# Mutational analysis of a minibinder against a Deinococcus DUF3293 protein

An exposed loop proline, lying just beyond a short strand, distinguished the binding site on the target, a DUF3293 domain-containing protein from Deinococcus. The binder was a helical miniprotein of 63 residues. All structures and effects on binding described here came from computation, not experiment.

Target sequence: MTGPTPDPELRAAFLATLYGPPGKRMCLSPVPGPAPRWAHGPWAIVTAWNPDAQQAPDAENHARQGELLAAVTQAGFSPHPARNGNGEWAEDSLLIPGAPLEKARDWGETFGQKAVLWGTDSQVNLVWLPGPVERFWAVLVTES

Starting binder: PGESFQVFVRVYLAFLRRIARSKDSEIAARVYEALERFTANWEETKDEEAALRYLEEFRERFR

Structure prediction before any mutation:
């Protein structure tokens, strides 16, 4: 389960990002707090945008996201649109209720992602690919 | 009740964003140390006013 320690700047970028459906996004909190309702049951958040944590053209990102959506749907899940982050680095993602951890890992690896999120019980795991699994609280962020 | 925690989150994310933008590992380490102190203080006190002061001091120190 262990692997190389993630670069501190990369880790901070992932922790600084908001995740989830628009208007219901969470942060990866080091302390407990109020969670969004979607974080109570098991879920995954996965994106196909920006493989290897390098910005890619929008057209390529959208094409990869379409492939991810097809793979998730073909595997029998009903994903919801989600959005990681804001501004230039904002990424389309999928919230995938009921997805097991192994599926989240597989999808993330297939699309060149440095990490995926998996959670349940209002907690979230930051799953490095490769690397450790870090645990946080899924805390709802009020966005103006 | 929820507003107090939102102040914590705002300060927490500000620290993380500074670390993420850092191109100097020594600066990043200092910001991480400040973040750890802030988080520990919040866990102990849950003091919204103190959290806002941490944010002000952070902005001056790590421009």
């Amino acid at each position: 389960m262990t692997g190389p320690t993630p670069d501190p700047e990369l880790r901070a970028a992932f922790l600084a990002t908001l995740y989830g459906p628009p208007g219901k996004r969470m942060c990866l909190s080091p302390v407990p707090g109020p969670a969004p309702r979607w974080a109570h049951g098991p879920w995954a958040i996965v994106t196909a945008w920006n493989p290897d944590a390098q910005q890619a053209p929008d057209a390529e990102n959208h094409a990869r996201q379409g492939e991810l959506l097809a793979a998730v749907t073909q595997a029998g899940f009903s994903p919801h649109p989600a959005r990681n982050g804001n501004g230039e680095w904002a990424e389309d993602s999928l919230l995938i209720p009921g997805a097991p951890l192994e599926k989240a890992r597989d999808w993330g690896e297939t699309f060149g992602q440095k990490a995926v999120l998996w959670g349940t019980d209002s907690q979230v795991n930051l799953v490095w690919l490769p690397g450790p699994v870090e645990r946080f609280w899924a805390v709802l962020v009020t966005e103006s | 009740p929820g507003e107090s925690f939102q102040v914590f989150v705002r300060v927490y994310l500000a620290f993380l964003r500074r670390i993420a933008r850092s191109k100097d590992s020594e600066i990043a380490a200092r910001v991480y140390e400040a973040l750890e102190r802030f988080t520990a203080n919040w866990e102990e006190t849950k003091d919204e006013e103190a959290a806002l002061r941490y944010l002000e001091e952070f902005r001056e120190r790590f421009r």

The binder's first helix ran across the site, with support from its second. Each design was made from, and compared with, the best so far, called the reference. Mutations always refer to the binder.

## 1. Q6N, S22R and E43D

Binder Q6 hydrogen-bonded to the backbone of target L140 and T142, while S22 grazed target E9 and E43 lay against target V31. Mutating them together was predicted to be strongly deleterious. No reliable complex emerged, perhaps because the shorter asparagine could not reach that backbone.

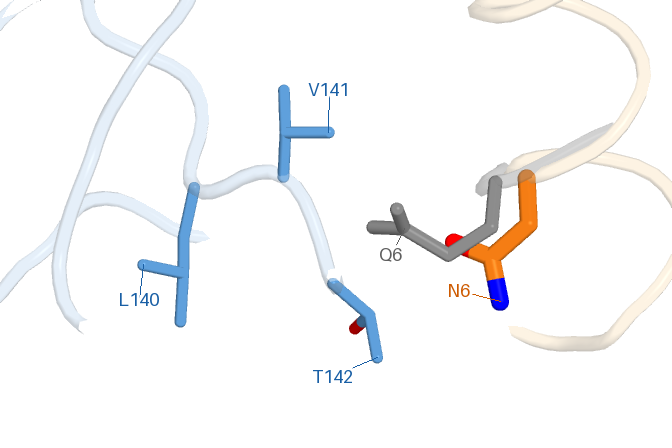
Q6N beside target L140, V141 and T142, with the old side chain gray, the new one orange and target residues blue. Throughout, dashed lines are the polar contacts of just the one model drawn; the text follows the consensus of the predictions, so the two can differ.

## 2. Y12L, S25R and Y32W

Binder Y12 hydrogen-bonded to the target's L28 backbone and rested on P30. Binder S25 brushed target E9, and Y32 hydrogen-bonded to target P8 and R11. The mutations were predicted to be neutral. L12 still touched target P30, W32 met target L15, and R25 found no lasting partner. Binder L13 gained target L18, while L16 lost target A12. New packing may have offset the missing hydrogen bonds.

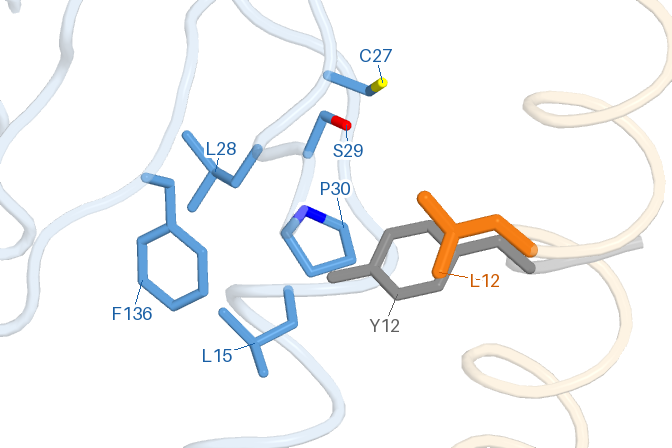
Y12L near target L28 and P30.

## 3. V9T, Y12K and I19K

These mutations replaced binder V9, set against target C27 and V141; Y12, on target L28 and P30; and I19, on target A12. By the score, the design was far inferior. Its placement was uncertain, plausibly because polar and charged groups suited these nonpolar patches poorly.

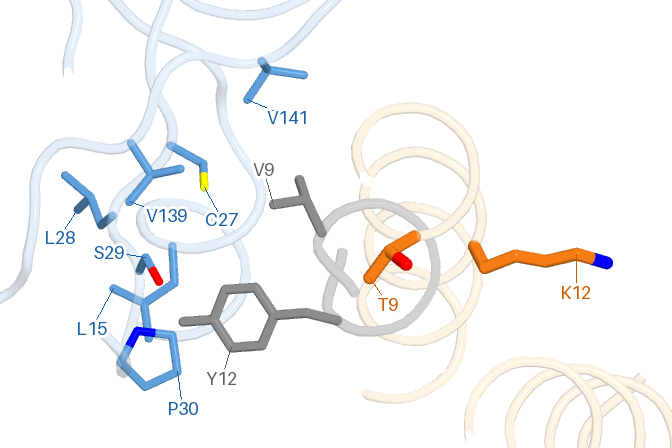
Y12K and V9T, overlaid on the reference pose, near target C27, P30 and V141.

## 4. Q6M, Y12F and L13M

Binder Q6 and Y12 bonded to the target backbone, and L13 touched target A16. The prediction was severely harmful, with no dependable binding mode. Neither methionine nor phenylalanine could reproduce those hydrogen bonds, a possible explanation.

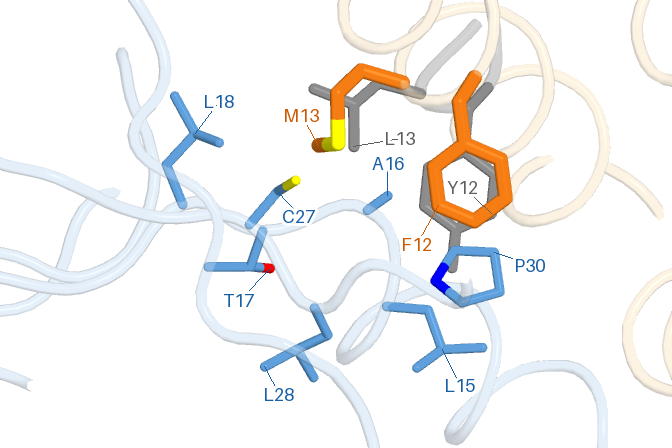
L13M and Y12F near target A16, L28 and P30.

## 5. Q6L and R17F

Binder Q6 engaged target L140 through T142, whereas R17 only skimmed target A16. This pair was predicted to be highly deleterious, leaving the complex unresolved. Loss of the glutamine amide seemed the likelier cause, since R17 had made so little contact.

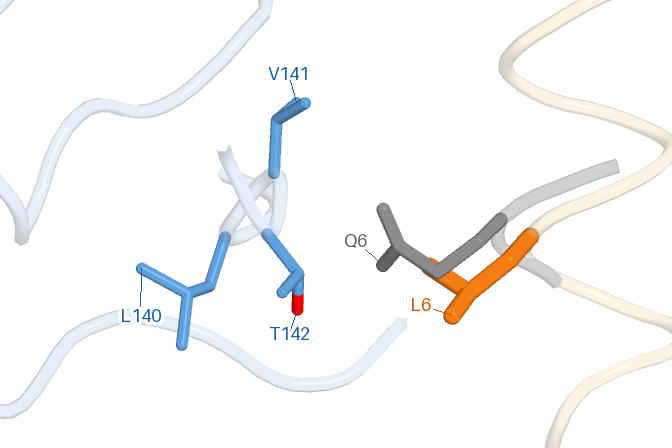
Q6L beside target L140, V141 and T142.

## 6. G2E, L16Q and T39I

Binder G2 had no stable contact, L16 covered target A12, L15 and A16, and T39 touched target P30. This design was superior by the score and became the reference. E2 now reached target P34, Q16 retained target L15 and A16, and I39 lay on target P30. Isoleucine may have matched the nonpolar proline ring better than threonine, although no mutation was tested separately.

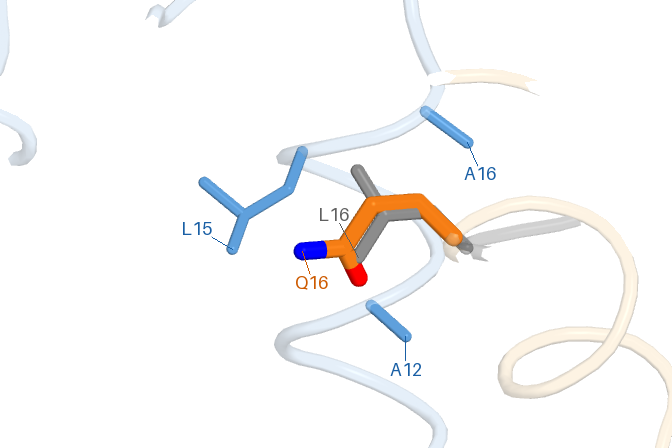
L16Q beside target A12, L15 and A16.

## 7. F8W, L13F and E43L

Binder F8 sat on target P30 and V31, L13 on target A16, and E43 on target V31. The combination was predicted to be very harmful. No trustworthy pose was found, and the larger rings may have crowded the interface.

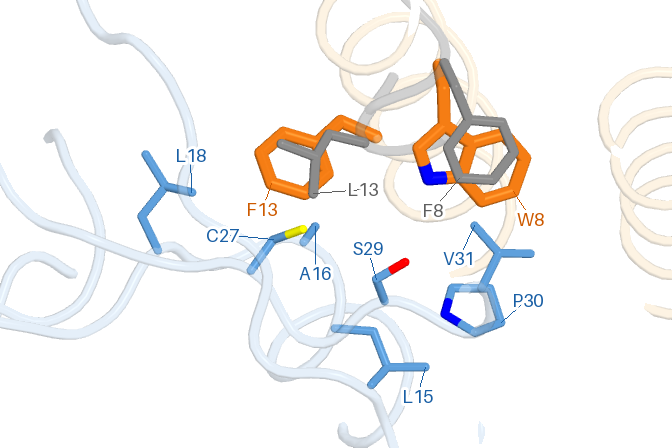
L13F and F8W near target A16, P30 and V31.

## 8. Q6I, Y12L and R17L

Binder Q6 and Y12 held the target backbone at L140, T142 and L28, and R17 now rested on target A16. The design proved far inferior by the score and lacked a credible pose. Because Y12L had been tolerated in design 2, suspicion fell mainly on Q6I, though the accompanying mutations differed.

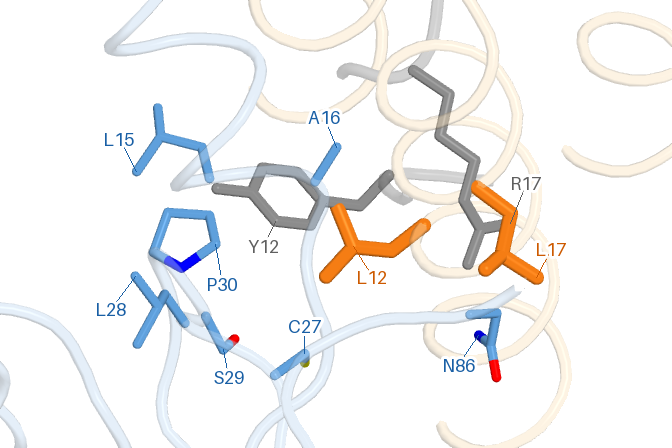
Y12L and R17L near target A16, L28 and P30.

## 9. E2P, Y12R and I39L

Binder E2 touched target P34, while Y12 and I39 shared target P30. Replacing them was predicted to be strongly deleterious. The binder could not be placed with confidence, possibly because a charged arginine and a differently branched leucine disrupted packing around P30.

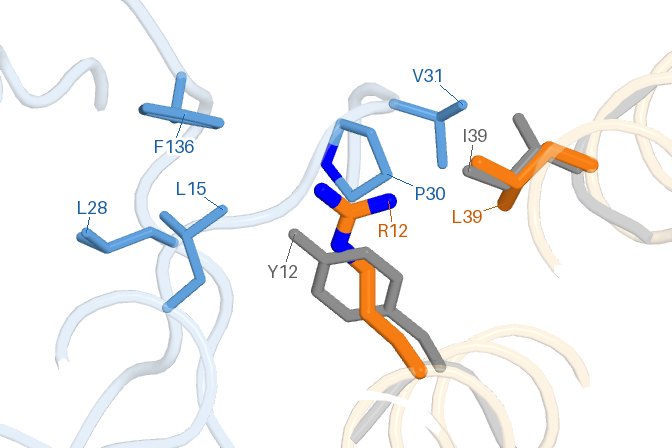
Y12R and I39L, overlaid on the reference pose, near target L28, P30 and V31.

## 10. P1S and F5V

Binder P1 made no lasting contact, and F5 spanned target P32, G33 and P34. These mutations were predicted to be beneficial and were carried into a new reference. S1 remained free, V5 kept target G33 and P34, and binder W42 gained target V31. The smaller valine may have let the helices settle against this loop, but an effect of P1S could not be excluded.

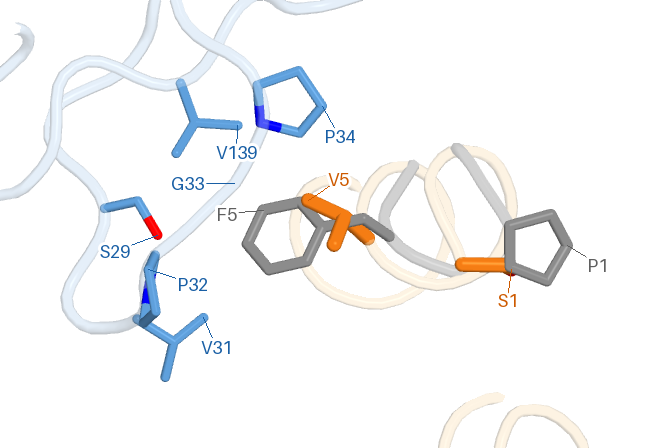
F5V and P1S near target P32, G33 and P34.

## 11. E2L, A20M and Y32W

Binder E2 contacted target P34, A20 faced target A12 and A13, and Y32 by now only grazed target R11. The result was inferior by the score. L2 and M20 kept the same partners, while W32 had none that persisted. These contacts did not explain the decline.

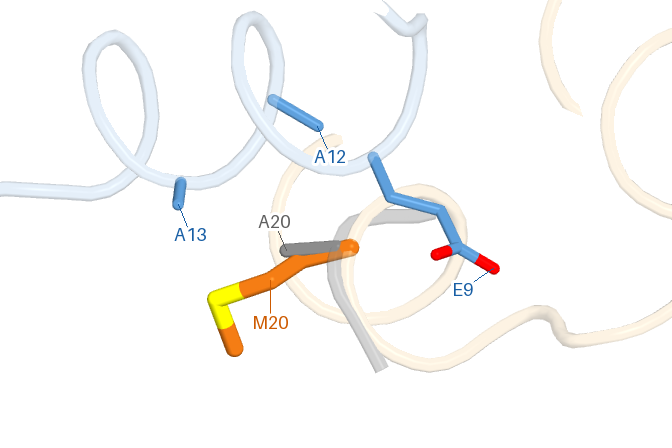
A20M beside target E9, A12 and A13.

## 12. Q6Y, F8K and I19W

Binder Q6 bonded to target L140 and T142, F8 covered target P30 and V31, and I19 touched target A12. A severely harmful effect was predicted, without a reliable pose. Losing the amide, placing charge on a nonpolar loop or adding bulk could each have contributed.

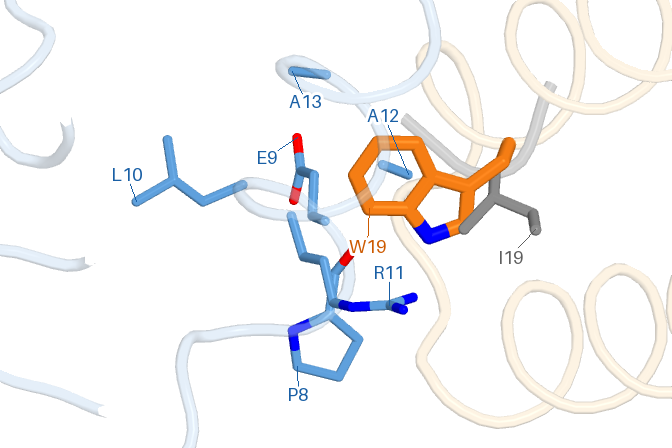
I19W, overlaid on the reference pose, near target P8, E9 and A12.

## 13. Q6I, Q16F and I19L

Hydrophobic replacements were made for binder Q6, at target L140 through T142; Q16, at target L15 and A16; and I19, at target A12. The design scored as far inferior, and its orientation was undetermined. Once more, the loss of Q6's hydrogen bonds was a plausible cause.

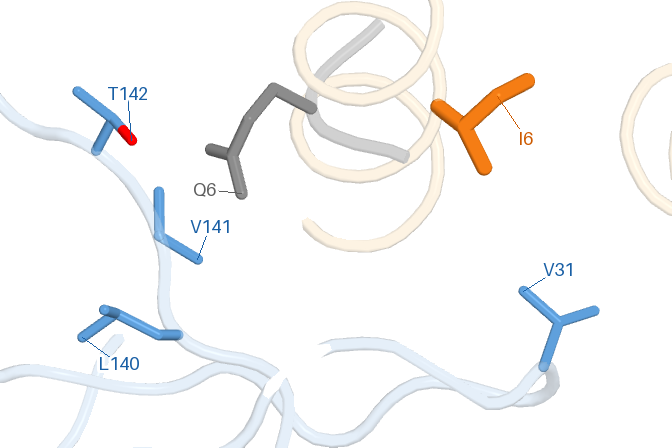
Q6I, overlaid on the reference pose, beside target L140, V141 and T142.

## 14. E43K and E60R

Binder E43 lay against target V31, while E60, in the third helix, had no regular partner. Reversing both charges was predicted to be harmless, though no improvement. K43 still touched target V31, probably through its aliphatic stem, and R60 stayed unengaged.

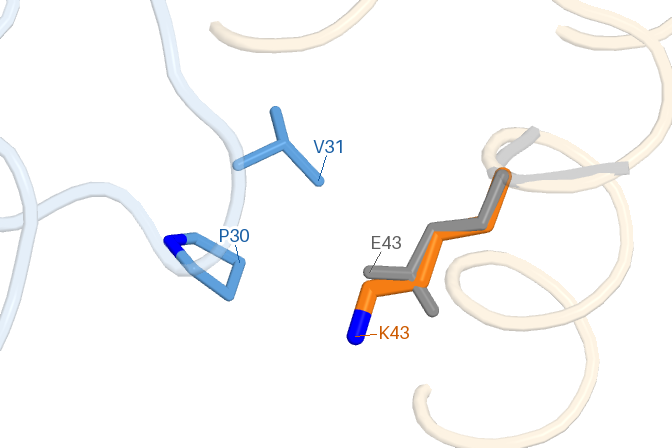
E43K beside target P30 and V31.

## 15. E43K and D47S

The mutation of binder E43, on target V31, was paired here with one at D47, a loop residue outside the interface. The score was essentially unchanged. K43 kept target V31 and S47 remained free. Binder R10 gained a hydrogen bond to the target's T142 backbone, evidently with little net benefit.

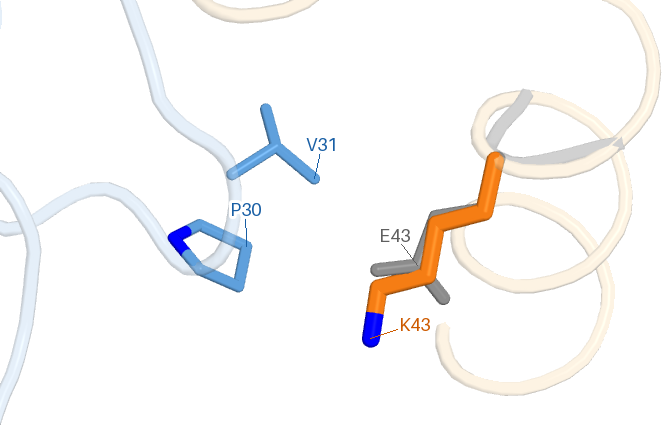
E43K near target P30 and V31.

## 16. Y12N and Q16G

Binder Y12 engaged target L28 and P30, and Q16 lay over target L15 and A16. Shrinking both was predicted to be highly deleterious. No convincing complex formed; packing was presumably lost, and glycine may also have destabilized the helix.

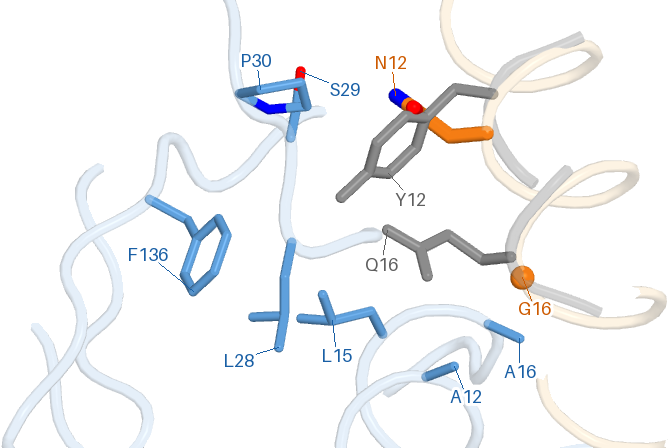
Y12N and Q16G, overlaid on the reference pose, near target L15, A16, L28 and P30.

## 17. E43K, K46R and E60R

Of these binder residues, only E43 steadily touched the target, at V31. The predicted effect was neutral. K43 preserved that contact and neither arginine acquired one, again suggesting that charge mattered little here.

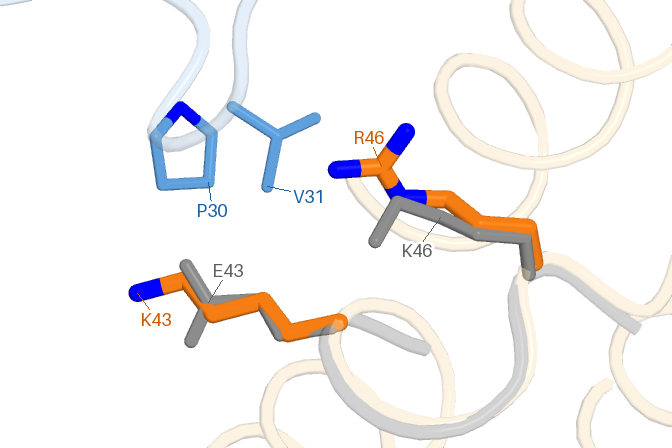
E43K and K46R, with target P30 and V31.

## 18. K46R and R61E

Neither binder K46, in a loop, nor R61, in the third helix, had a persistent target contact. The mutations were predicted to be harmless, and the reference was kept. Both replacements stayed outside the interface, which likely accounted for the lack of effect.

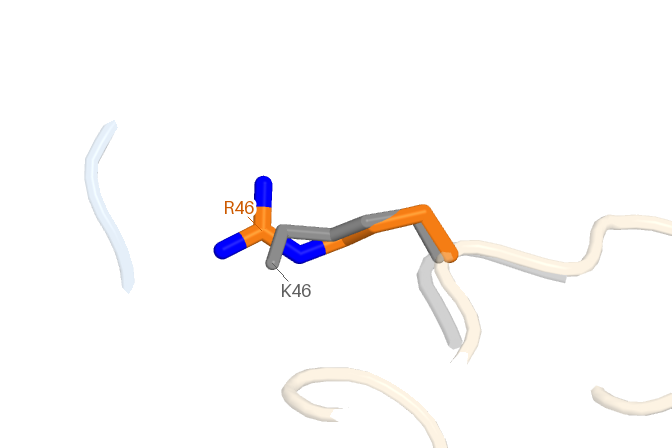
K46R, with no target residue close enough to be drawn.

## The final design and the preferences of the site

Design 10 was the best overall. It carried P1S, G2E, F5V, L16Q and T39I, was superior to the start by the score, and had a confidently predicted interface.

Final binder: SEESVQVFVRVYLAFQRRIARSKDSEIAARVYEALERFIANWEETKDEEAALRYLEEFRERFR

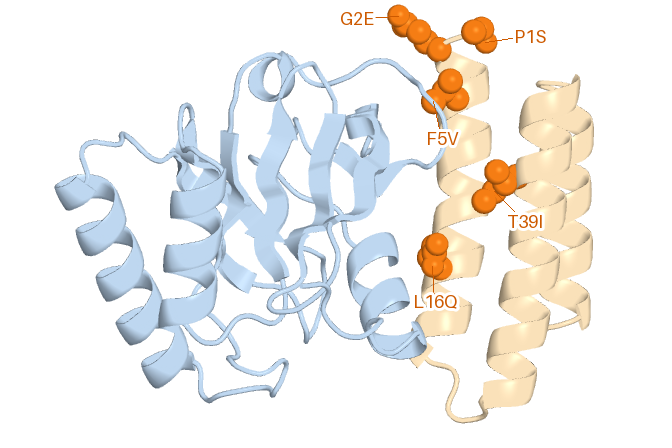
The final complex, with the target pale blue, the binder pale orange and side chains differing from the start as orange spheres.

The predictions favored glutamine at binder position 6, hydrogen-bonded to target L140 and T142. Every design that replaced it lost a reliable pose, although none changed it alone. They also favored nonpolar cover for target P30 and V31 from binder F8, Y12, I39 and W42, with V9 against target C27 and V141. At position 12, tyrosine added a backbone hydrogen bond and leucine was tolerated in one setting, whereas lysine, arginine, asparagine and phenylalanine appeared only in much poorer designs.

The best design placed binder E2 and a compact V5 against the target loop at P34, and L13, Q16, I19 and A20 along the target helix from A12 to A16. Binder position 43 accepted a long side chain of either charge, and surface mutations at 46, 47, 60 and 61 made little difference. With the caveat that mutations came in groups, the predictions argued against removing the Q6 amide, introducing charge at 8, 12 or 19, and adding larger rings at 8, 13 or 19.